Scientist: The target is a helix-turn-helix protein from Kutzneria: MLSFQDKLNAAFDAVRPKGPEGPEYRNTEVAAALGELGVKVTASYIGMLRGGERDNPTVNVVQGLATFFDLDPVYFLTPTTPQAAEKVAGIHRDLMQLAEWRDKGVLAFALRAMLLEQDSGQLAEAAKVLLEQVMELRRTDREPGQP

The starting nanobody, numbered sequentially along its chain, is: QVQLVESGGGLVQAGGSLRLSCAASGRTFILYGMGWFRQAQGKEREFVATIGWNTGATYYTNSVKGRFTISRDDATNTVYLQMNSLKPEDTAIYYCAAGFGSFLDLFRSPEGVAYWGQGTQVTVSS

Computed backbone of the complex, before any changes:
Amino acid sequence: MLSFQDKLNAAFDAVRPKGPEGPEYRNTEVAAALGELGVKVTASYIGMLRGGERDNPTVNVVQGLATFFDLDPVYFLTPTTPQAAEKVAGIHRDLMQLAEWRDKGVLAFALRAMLLEQDSGQLAEAAKVLLEQVMELRRTDREPGQP
Amino acid sequence: QVQLVESGGGLVQAGGSLRLSCAASGRTFILYGMGWFRQAQGKEREFVATIGWNTGATYYTNSVKGRFTISRDDATNTVYLQMNSLKPEDTAIYYCAAGFGSFLDLFRSPEGVAYWGQGTQVTVSS
């Protein structure tokens, strides 16, 4: 079962202020943004949630984090139904898949090829095929839990 | 990388409505938020509205709440701004904007914007 720590760190890893190749948000940046939403938290408290020292934030903190990361709030809750559990697992897989694609360079290769497509060639065509396959995997992963 | 193209601007009488569109093309899957800014003559560019690319959550500047609605169409990578009950004070060039991180970064400052459209003029006569 995914912990709140696992979920929060996956969100930080996937959603980055300077794009997928840039650094993660600092805890201070997220705390400041939540404060603008009326959710009072410190960067230290966010650090404790990310470190696992705290694992039961209030509903307002959950809603603030979900709004900031543009995720369904159900992601940060303990699921009480099989349908909720599958939704949480699906969101988590999407976040982890974005991070894995970044690490393996697939996204960077596809993006570089797309940027060069005005000068089209075999490299650009290969990158379009690869990107389409990546996009197709993301679409088919919208049916989690299938045996 | 990403290109943003606005349309739908024009001249309208006070109390009227306009709908702006912004079509995104290129590497749009790297974007996490889109929104609208506006710049009146002699003023700094100011935030209007933003929408999250994943859930469709929205945030508005206070002066447009209840009058403007931001929405999106994922199939066409298009964001809309429906502007109702227009006032002369809404006269400005409206710019589509897009960013990488949280869609809330767009309302914090123009420096959080990675890509700008060219702008479309909205003029509201009294």

Colleague: All structures and changes in binding here are predictions, not measurements.

Scientist: What does Arg108→Tyr do? In the binder's CDR3, Arg108 lies against target Ala33 and Glu36 and forms a salt bridge with the glutamate.

Colleague: Predicted affinity falls, so the starting design remains the parent sequence. Tyrosine touches the same two residues, but the salt bridge is gone and the binder shifts. This acidic spot on the helix probably favors a positive charge over a neutral ring.

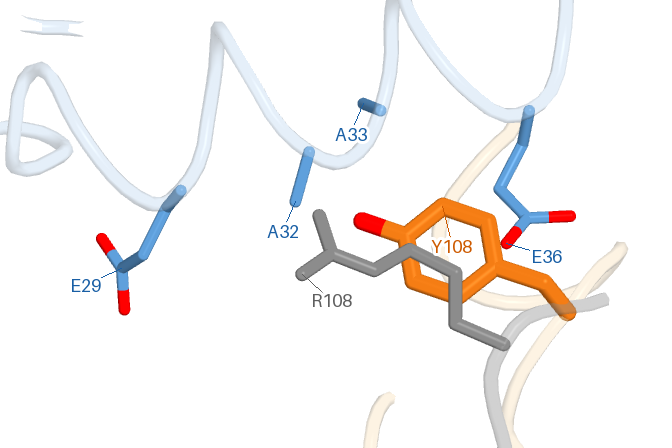
Arg108→Tyr near target Ala33 and Glu36, with the old side chain gray, the new one orange and target residues blue. These views use one predicted model apiece and draw its polar contacts as dashes; the text follows the consensus of the predictions, so the two can differ.

Scientist: And Asn54→Gly in CDR2? The asparagine rests against target Asp70 and hydrogen-bonds to it through both backbone and side chain.

Colleague: The modelled interaction gets weaker. Glycine keeps only the backbone bond, and the binder moves, bringing its Phe29 against target Gly105. Losing the amide's hold on the Asp70 backbone is the likely cost, and glycine may also loosen the loop.

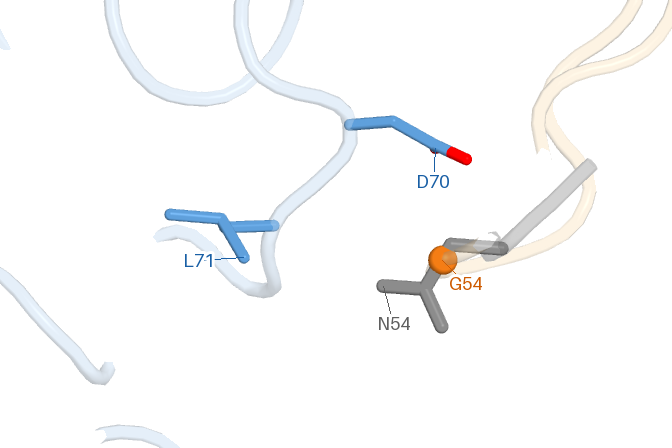
Asn54→Gly beside target Asp70 and Leu71.

Scientist: Ser102 in CDR3 touches target Phe68 and bonds to its backbone, while its own backbone bonds to target Tyr25. How does Ser102→Tyr fare?

Colleague: It is predicted to be strongly deleterious. The mutant cannot be placed reliably on the target, so its contacts are unknown. Both residues carry a hydroxyl, but tyrosine holds it at the end of a large ring that presumably does not fit here.

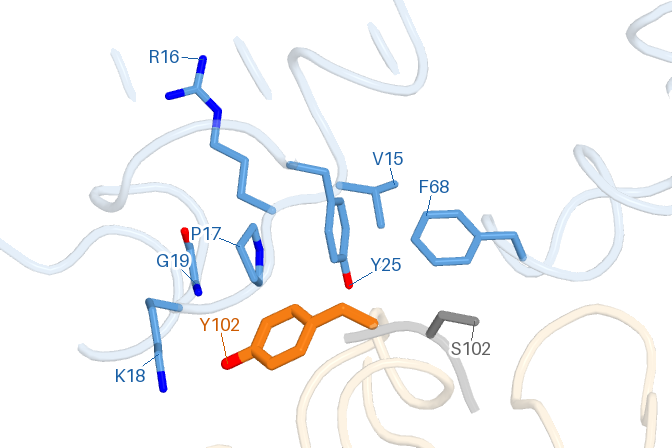
Ser102→Tyr with target Val15 through Gly19, Tyr25 and Phe68.

Scientist: What about Tyr32→Arg in CDR1, where the tyrosine leans on target Val15?

Colleague: Predicted affinity rises, and this mutant becomes the parent sequence. Arginine keeps the Val15 contact and adds a hydrogen bond to the backbone of target Phe69. The binder shifts, so its Phe29 meets target Leu98 and its Leu104 leaves target Thr67. Arginine seems to suit the site because its long stem can pack while its tip donates a hydrogen bond.

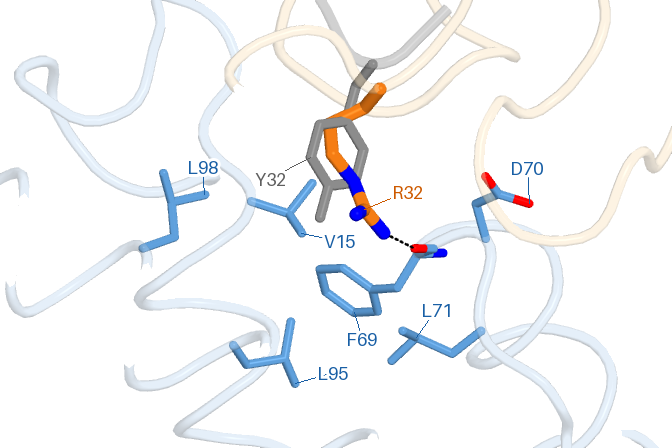
Tyr32→Arg among target Val15, Phe69, Asp70 and Leu98.

Scientist: Gly101 in CDR3 makes a backbone-to-backbone hydrogen bond with target Arg16. What happens with Gly101→Val?

Colleague: The modelled interaction gets much weaker. Valine touches target Pro17, but the Arg16 bond disappears, and binder Asn54 loses its packing and side-chain bond with target Asp70. A branched side chain probably keeps the two backbones from approaching closely enough to pair.

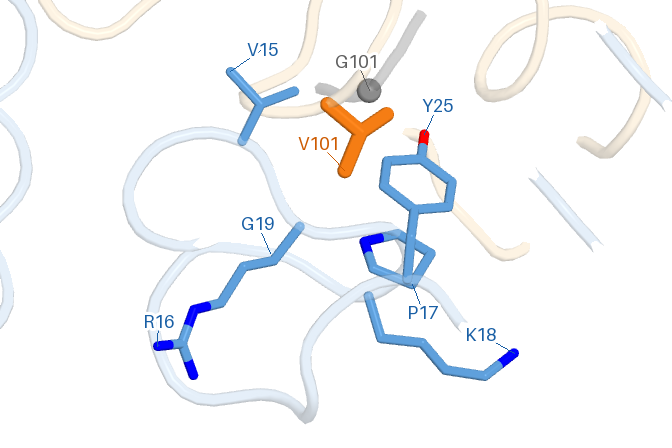
Gly101→Val beside target Val15 through Gly19 and Tyr25.

Scientist: Does Phe29→Tyr change anything? This CDR1 ring sits against target Leu98 and Trp101.

Colleague: It is predicted to be neutral, and the parent sequence keeps phenylalanine. Tyrosine stays on Trp101 but loses Leu98, which suggests that either aromatic ring serves and the Leu98 contact is dispensable.

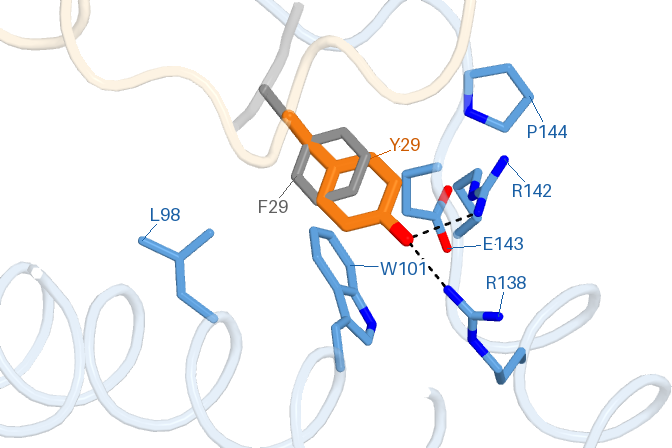
Phe29→Tyr near target Leu98, Trp101 and Glu143.

Scientist: Consider Leu31→Ile in CDR1 together with Phe107→Tyr in CDR3. Leu31 has no stable contact with the target, and Phe107 only grazes target Glu36.

Colleague: The pair is predicted to be beneficial, and both join Arg32 in the parent sequence. Neither new residue makes a lasting contact, although binder Arg108 gains packing against target Ala33. The contacts do little to explain the result. An indirect effect on loop shape is possible, and neither substitution can be credited alone.

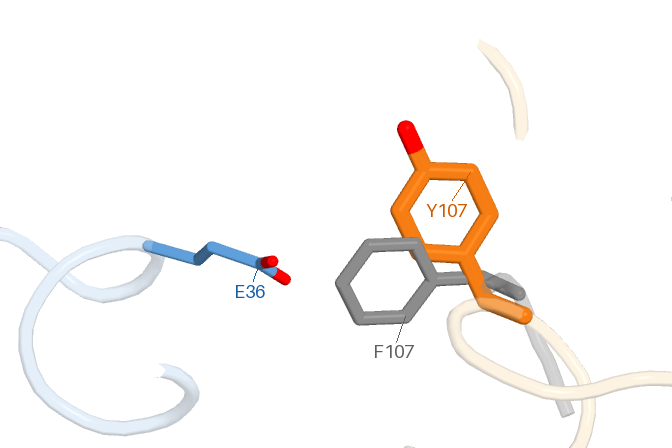
Phe107→Tyr beside target Glu36.

Scientist: Thr55 in CDR2 touches target Asp70 and Leu71, bonding to Asp70 through both backbone and hydroxyl. What comes of Thr55→Gly?

Colleague: Predicted affinity falls. Only the backbone bond survives, and neighboring Asn54 loses its packing and side-chain bond with Asp70, although binder Tyr107 now reaches target Glu36. Threonine probably both supplies a donor for the carboxylate and steadies this turn.

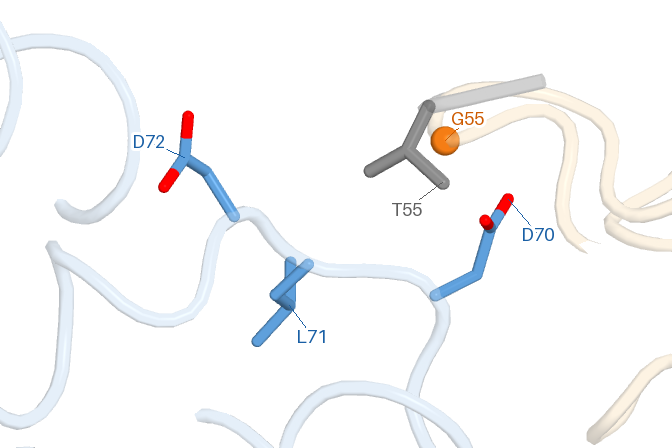
Thr55→Gly with target Asp70, Leu71 and Asp72.

Scientist: Suppose Thr55→Lys comes with Ile30→Tyr. Thr55 has those same contacts, and Ile30 in CDR1 rests on target Pro20.

Colleague: Together they make the modelled interaction far weaker. Tyr30 keeps Pro20 and adds packing and a hydrogen bond with target Trp101. Lys55 gains a salt bridge to target Asp72 but lacks threonine's side-chain bond to Asp70. Binder Phe100 also gains target Pro20, while binder Arg108 leaves target Ala33. The missing hydroxyl could matter, as with glycine, but the substitutions are not separated, and the contacts do not explain so large a drop. Added contacts alone are a poor guide.

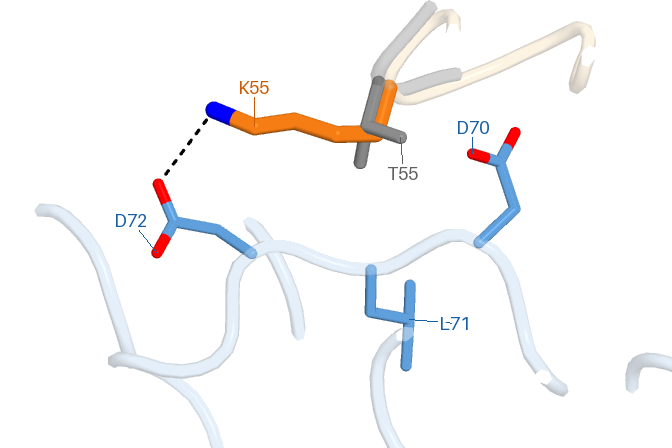
Thr55→Lys with target Asp70, Leu71 and Asp72.

Scientist: Back at binder Gly101, whose backbone pairs with target Arg16, what does Gly101→Ser do?

Colleague: Predicted affinity falls sharply. Like valine, serine touches target Pro17 and loses the backbone bond. Binder Phe100 picks up target Pro20, while binder Arg108 loses its packing against target Ala33 and Glu36. Even a small side chain appears to be too much, so valine's branching is unlikely to be the whole problem.

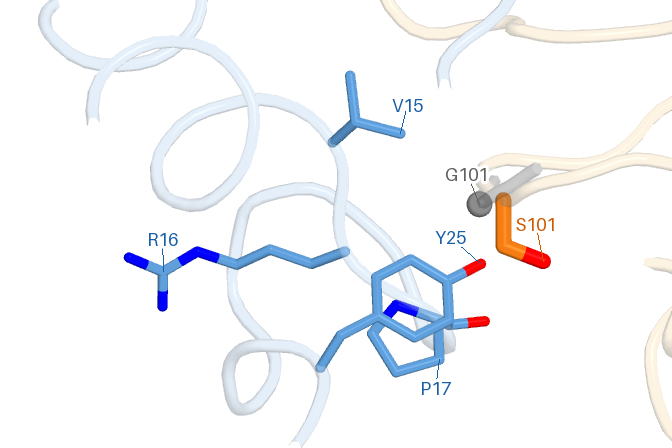
Gly101→Ser near target Val15, Arg16, Pro17 and Tyr25.

Scientist: Leu104 in CDR3 nestles against target Leu37. How about Leu104→Thr?

Colleague: That is predicted to be deleterious. Threonine loses Leu37 and merely brushes target Phe68. Binder Phe103 gains contact with target Asp70, but packing is lost between binder Asp105 and target Tyr25, and between binder Arg108 and target Glu36. Threonine is probably too short and polar for this hydrophobic patch.

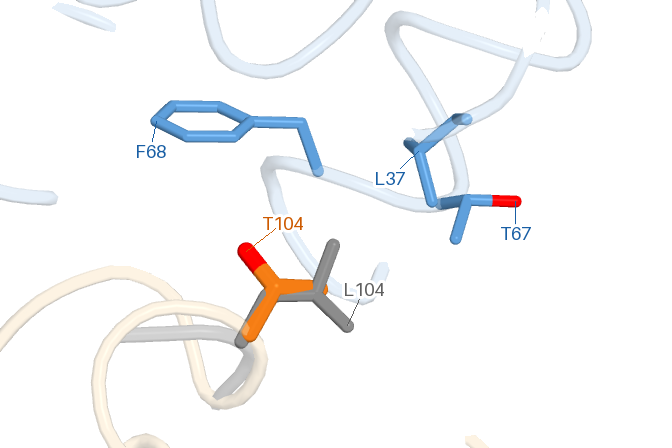
Leu104→Thr among target Leu37, Thr67 and Phe68.

Scientist: And Arg32→Leu? The binder's arginine touches target Val15 and bonds to the backbone of target Phe69.

Colleague: The modelled interaction weakens. Leucine contacts target Val15 and Leu98, but its side chain cannot form the hydrogen bond. Other contacts rearrange: binder Arg27 gains a salt bridge with target Glu21, for example, while binder Phe29 leaves target Leu98 and Glu143. Both tyrosine and leucine lack the Phe69 bond, which supports the idea that arginine's polar tip matters.

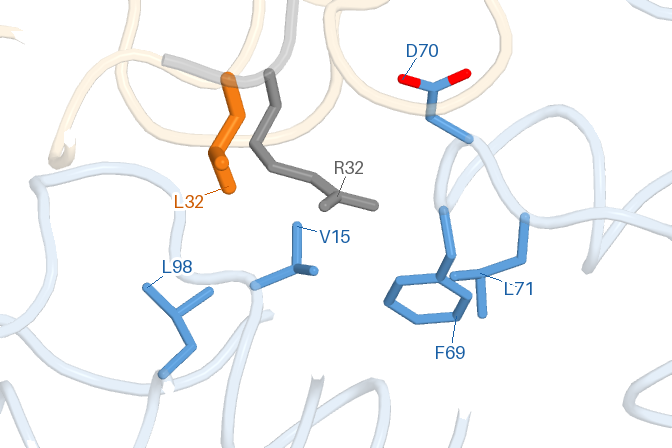
Arg32→Leu among target Val15, Phe69 and Leu98.

Scientist: In the current parent sequence, Phe29 touches target Leu98, Trp101 and Glu143. What does Phe29→Tyr do in this setting?

Colleague: Predicted affinity is about unchanged, so phenylalanine stays. Tyrosine retains only Trp101, and binder Arg32 loses its packing with target Val15. Again, a ring against Trp101 seems sufficient.

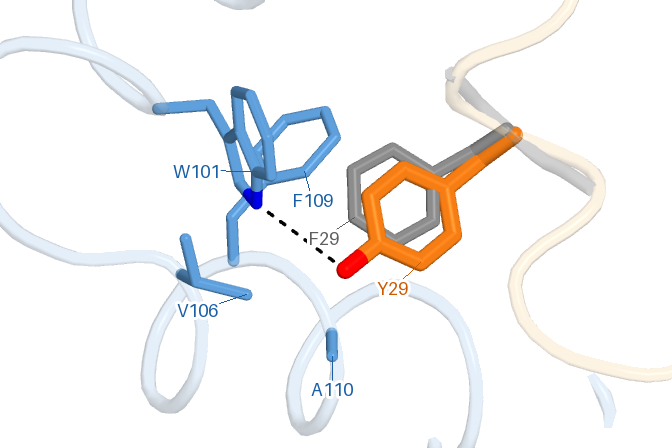
Phe29→Tyr near target Trp101, Val106, Phe109 and Ala110, with the old binder laid onto the new pose.

Scientist: Trp53 in CDR2 bonds to target Asp70 through its backbone. What is the effect of Trp53→Arg?

Colleague: The substitution is predicted to be neutral and is not carried forward. The backbone bond persists, though binder Thr55 loses its packing against Asp70. Arginine forms no salt bridge with that aspartate, so this position seems to contribute mainly through its backbone.

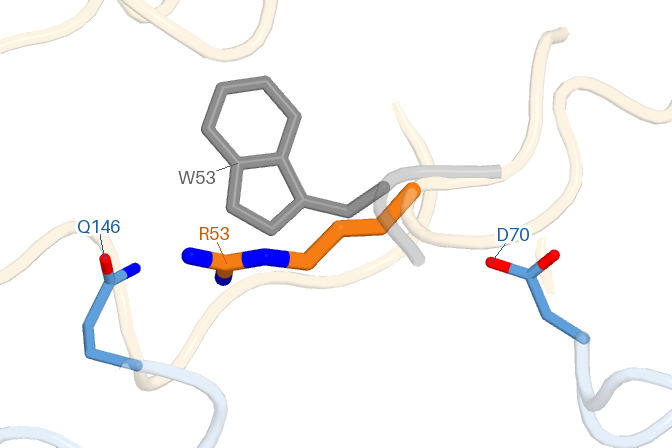
Trp53→Arg with target Asp70 and Gln146.

Scientist: What about Gly26→Tyr with Gly101→Leu? Gly26 in CDR1 has no consistent target contact, and Gly101 has its backbone bond to target Arg16.

Colleague: Predicted affinity drops steeply. No reliable bound arrangement emerges, so there are no new contacts to read. Crowding by Leu101 would fit the valine and serine results, but a contribution from Tyr26 cannot be excluded.

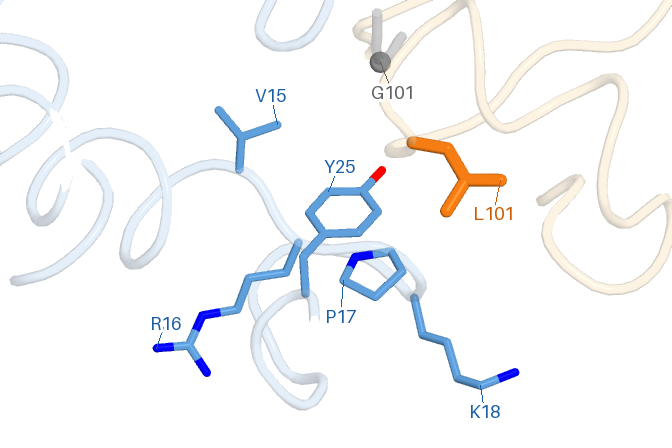
Gly101→Leu beside target Val15 through Lys18 and Tyr25.

Scientist: How does Leu104→Ile fare, given the binder leucine's contact with target Leu37?

Colleague: The modelled interaction gets weaker. Isoleucine still touches Leu37, and binder Phe103 gains target Asp70, so the contacts offer no clear explanation. Isoleucine and threonine both branch next to the backbone, which may suit this loop or patch less well than leucine's shape.

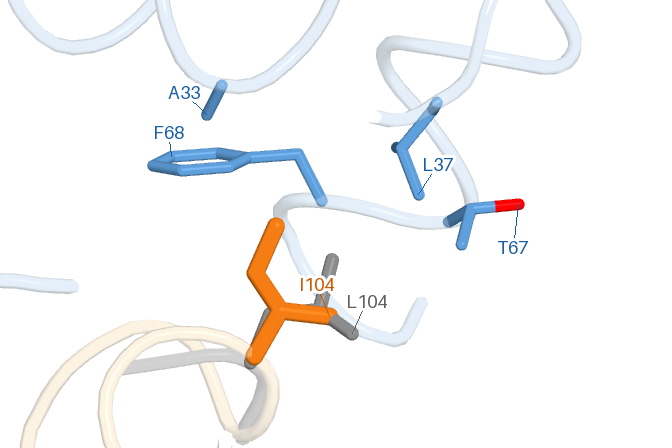
Leu104→Ile among target Ala33, Leu37, Thr67 and Phe68.

Scientist: Gly52 in CDR2 makes only glancing contact with target Asp70. What happens with Gly52→Arg?

Colleague: It is predicted to be highly deleterious, and the mutant has no dependable placement on the target. Despite the nearby negative charge, arginine may be too bulky for this position or may distort the loop that holds Asp70.

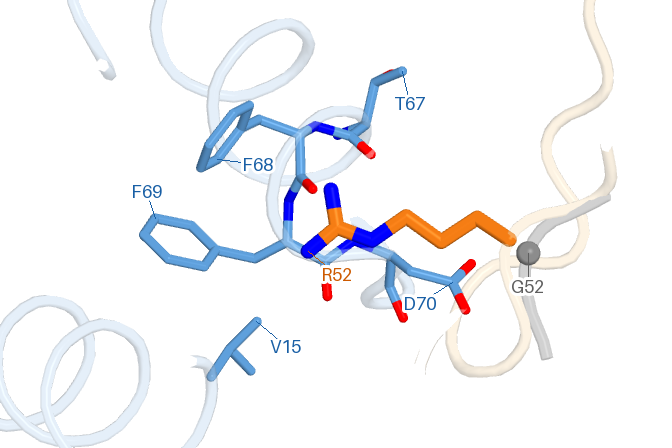
Gly52→Arg near target Val15 and Thr67 through Asp70, with the mutant laid onto the parent's pose.

Scientist: Which design comes out best overall?

Colleague: The one carrying Leu31→Ile, Tyr32→Arg and Phe107→Tyr. Its predicted binding is far stronger than that of the starting design, and its interface is modelled with confidence.

Its sequence is: QVQLVESGGGLVQAGGSLRLSCAASGRTFIIRGMGWFRQAQGKEREFVATIGWNTGATYYTNSVKGRFTISRDDATNTVYLQMNSLKPEDTAIYYCAAGFGSFLDLYRSPEGVAYWGQGTQVTVSS

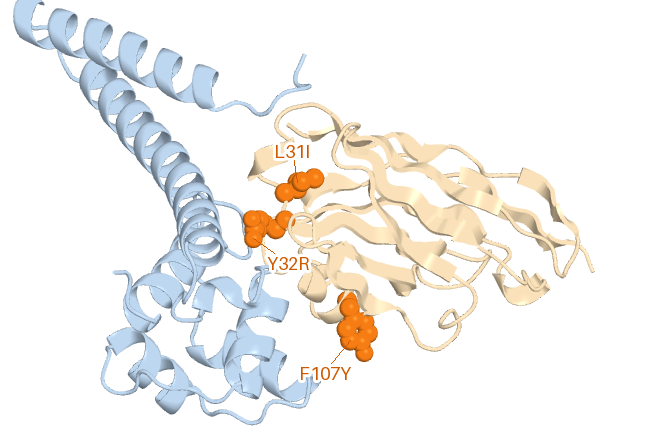
The whole final complex, with the target pale blue, the binder pale orange and side chains that differ from the start as orange spheres.

Scientist: So what does this target want from a binder?

Colleague: The predictions favor close hydrogen bonding to its loops, with packing against the nearby helices. In CDR3, that means Gly101 against the backbone of target Arg16, and small, polar Ser102 between target Tyr25 and Phe68. Binder Asp105 also bonds to Tyr25, though no substitution tests it. On the helix, the favored partners are leucine at binder position 104 for target Leu37 and positively charged Arg108 for target Glu36.

In CDR2, the predictions favor the short hydrogen-bonding side chains of Asn54 and Thr55 around target Asp70, with glycine at 52, while position 53 accepts tryptophan or arginine. In CDR1, they favor Arg32 reaching the backbone of target Phe69 and accept either phenylalanine or tyrosine at 29 against target Trp101. Binder Ile31 and Tyr107 are supported only as a pair.

They disfavor adding a side chain at binder position 101, bulk at 52 or 102, branching next to the backbone at 104, and giving up the polar side-chain contacts at 32, 54, 55 or 108.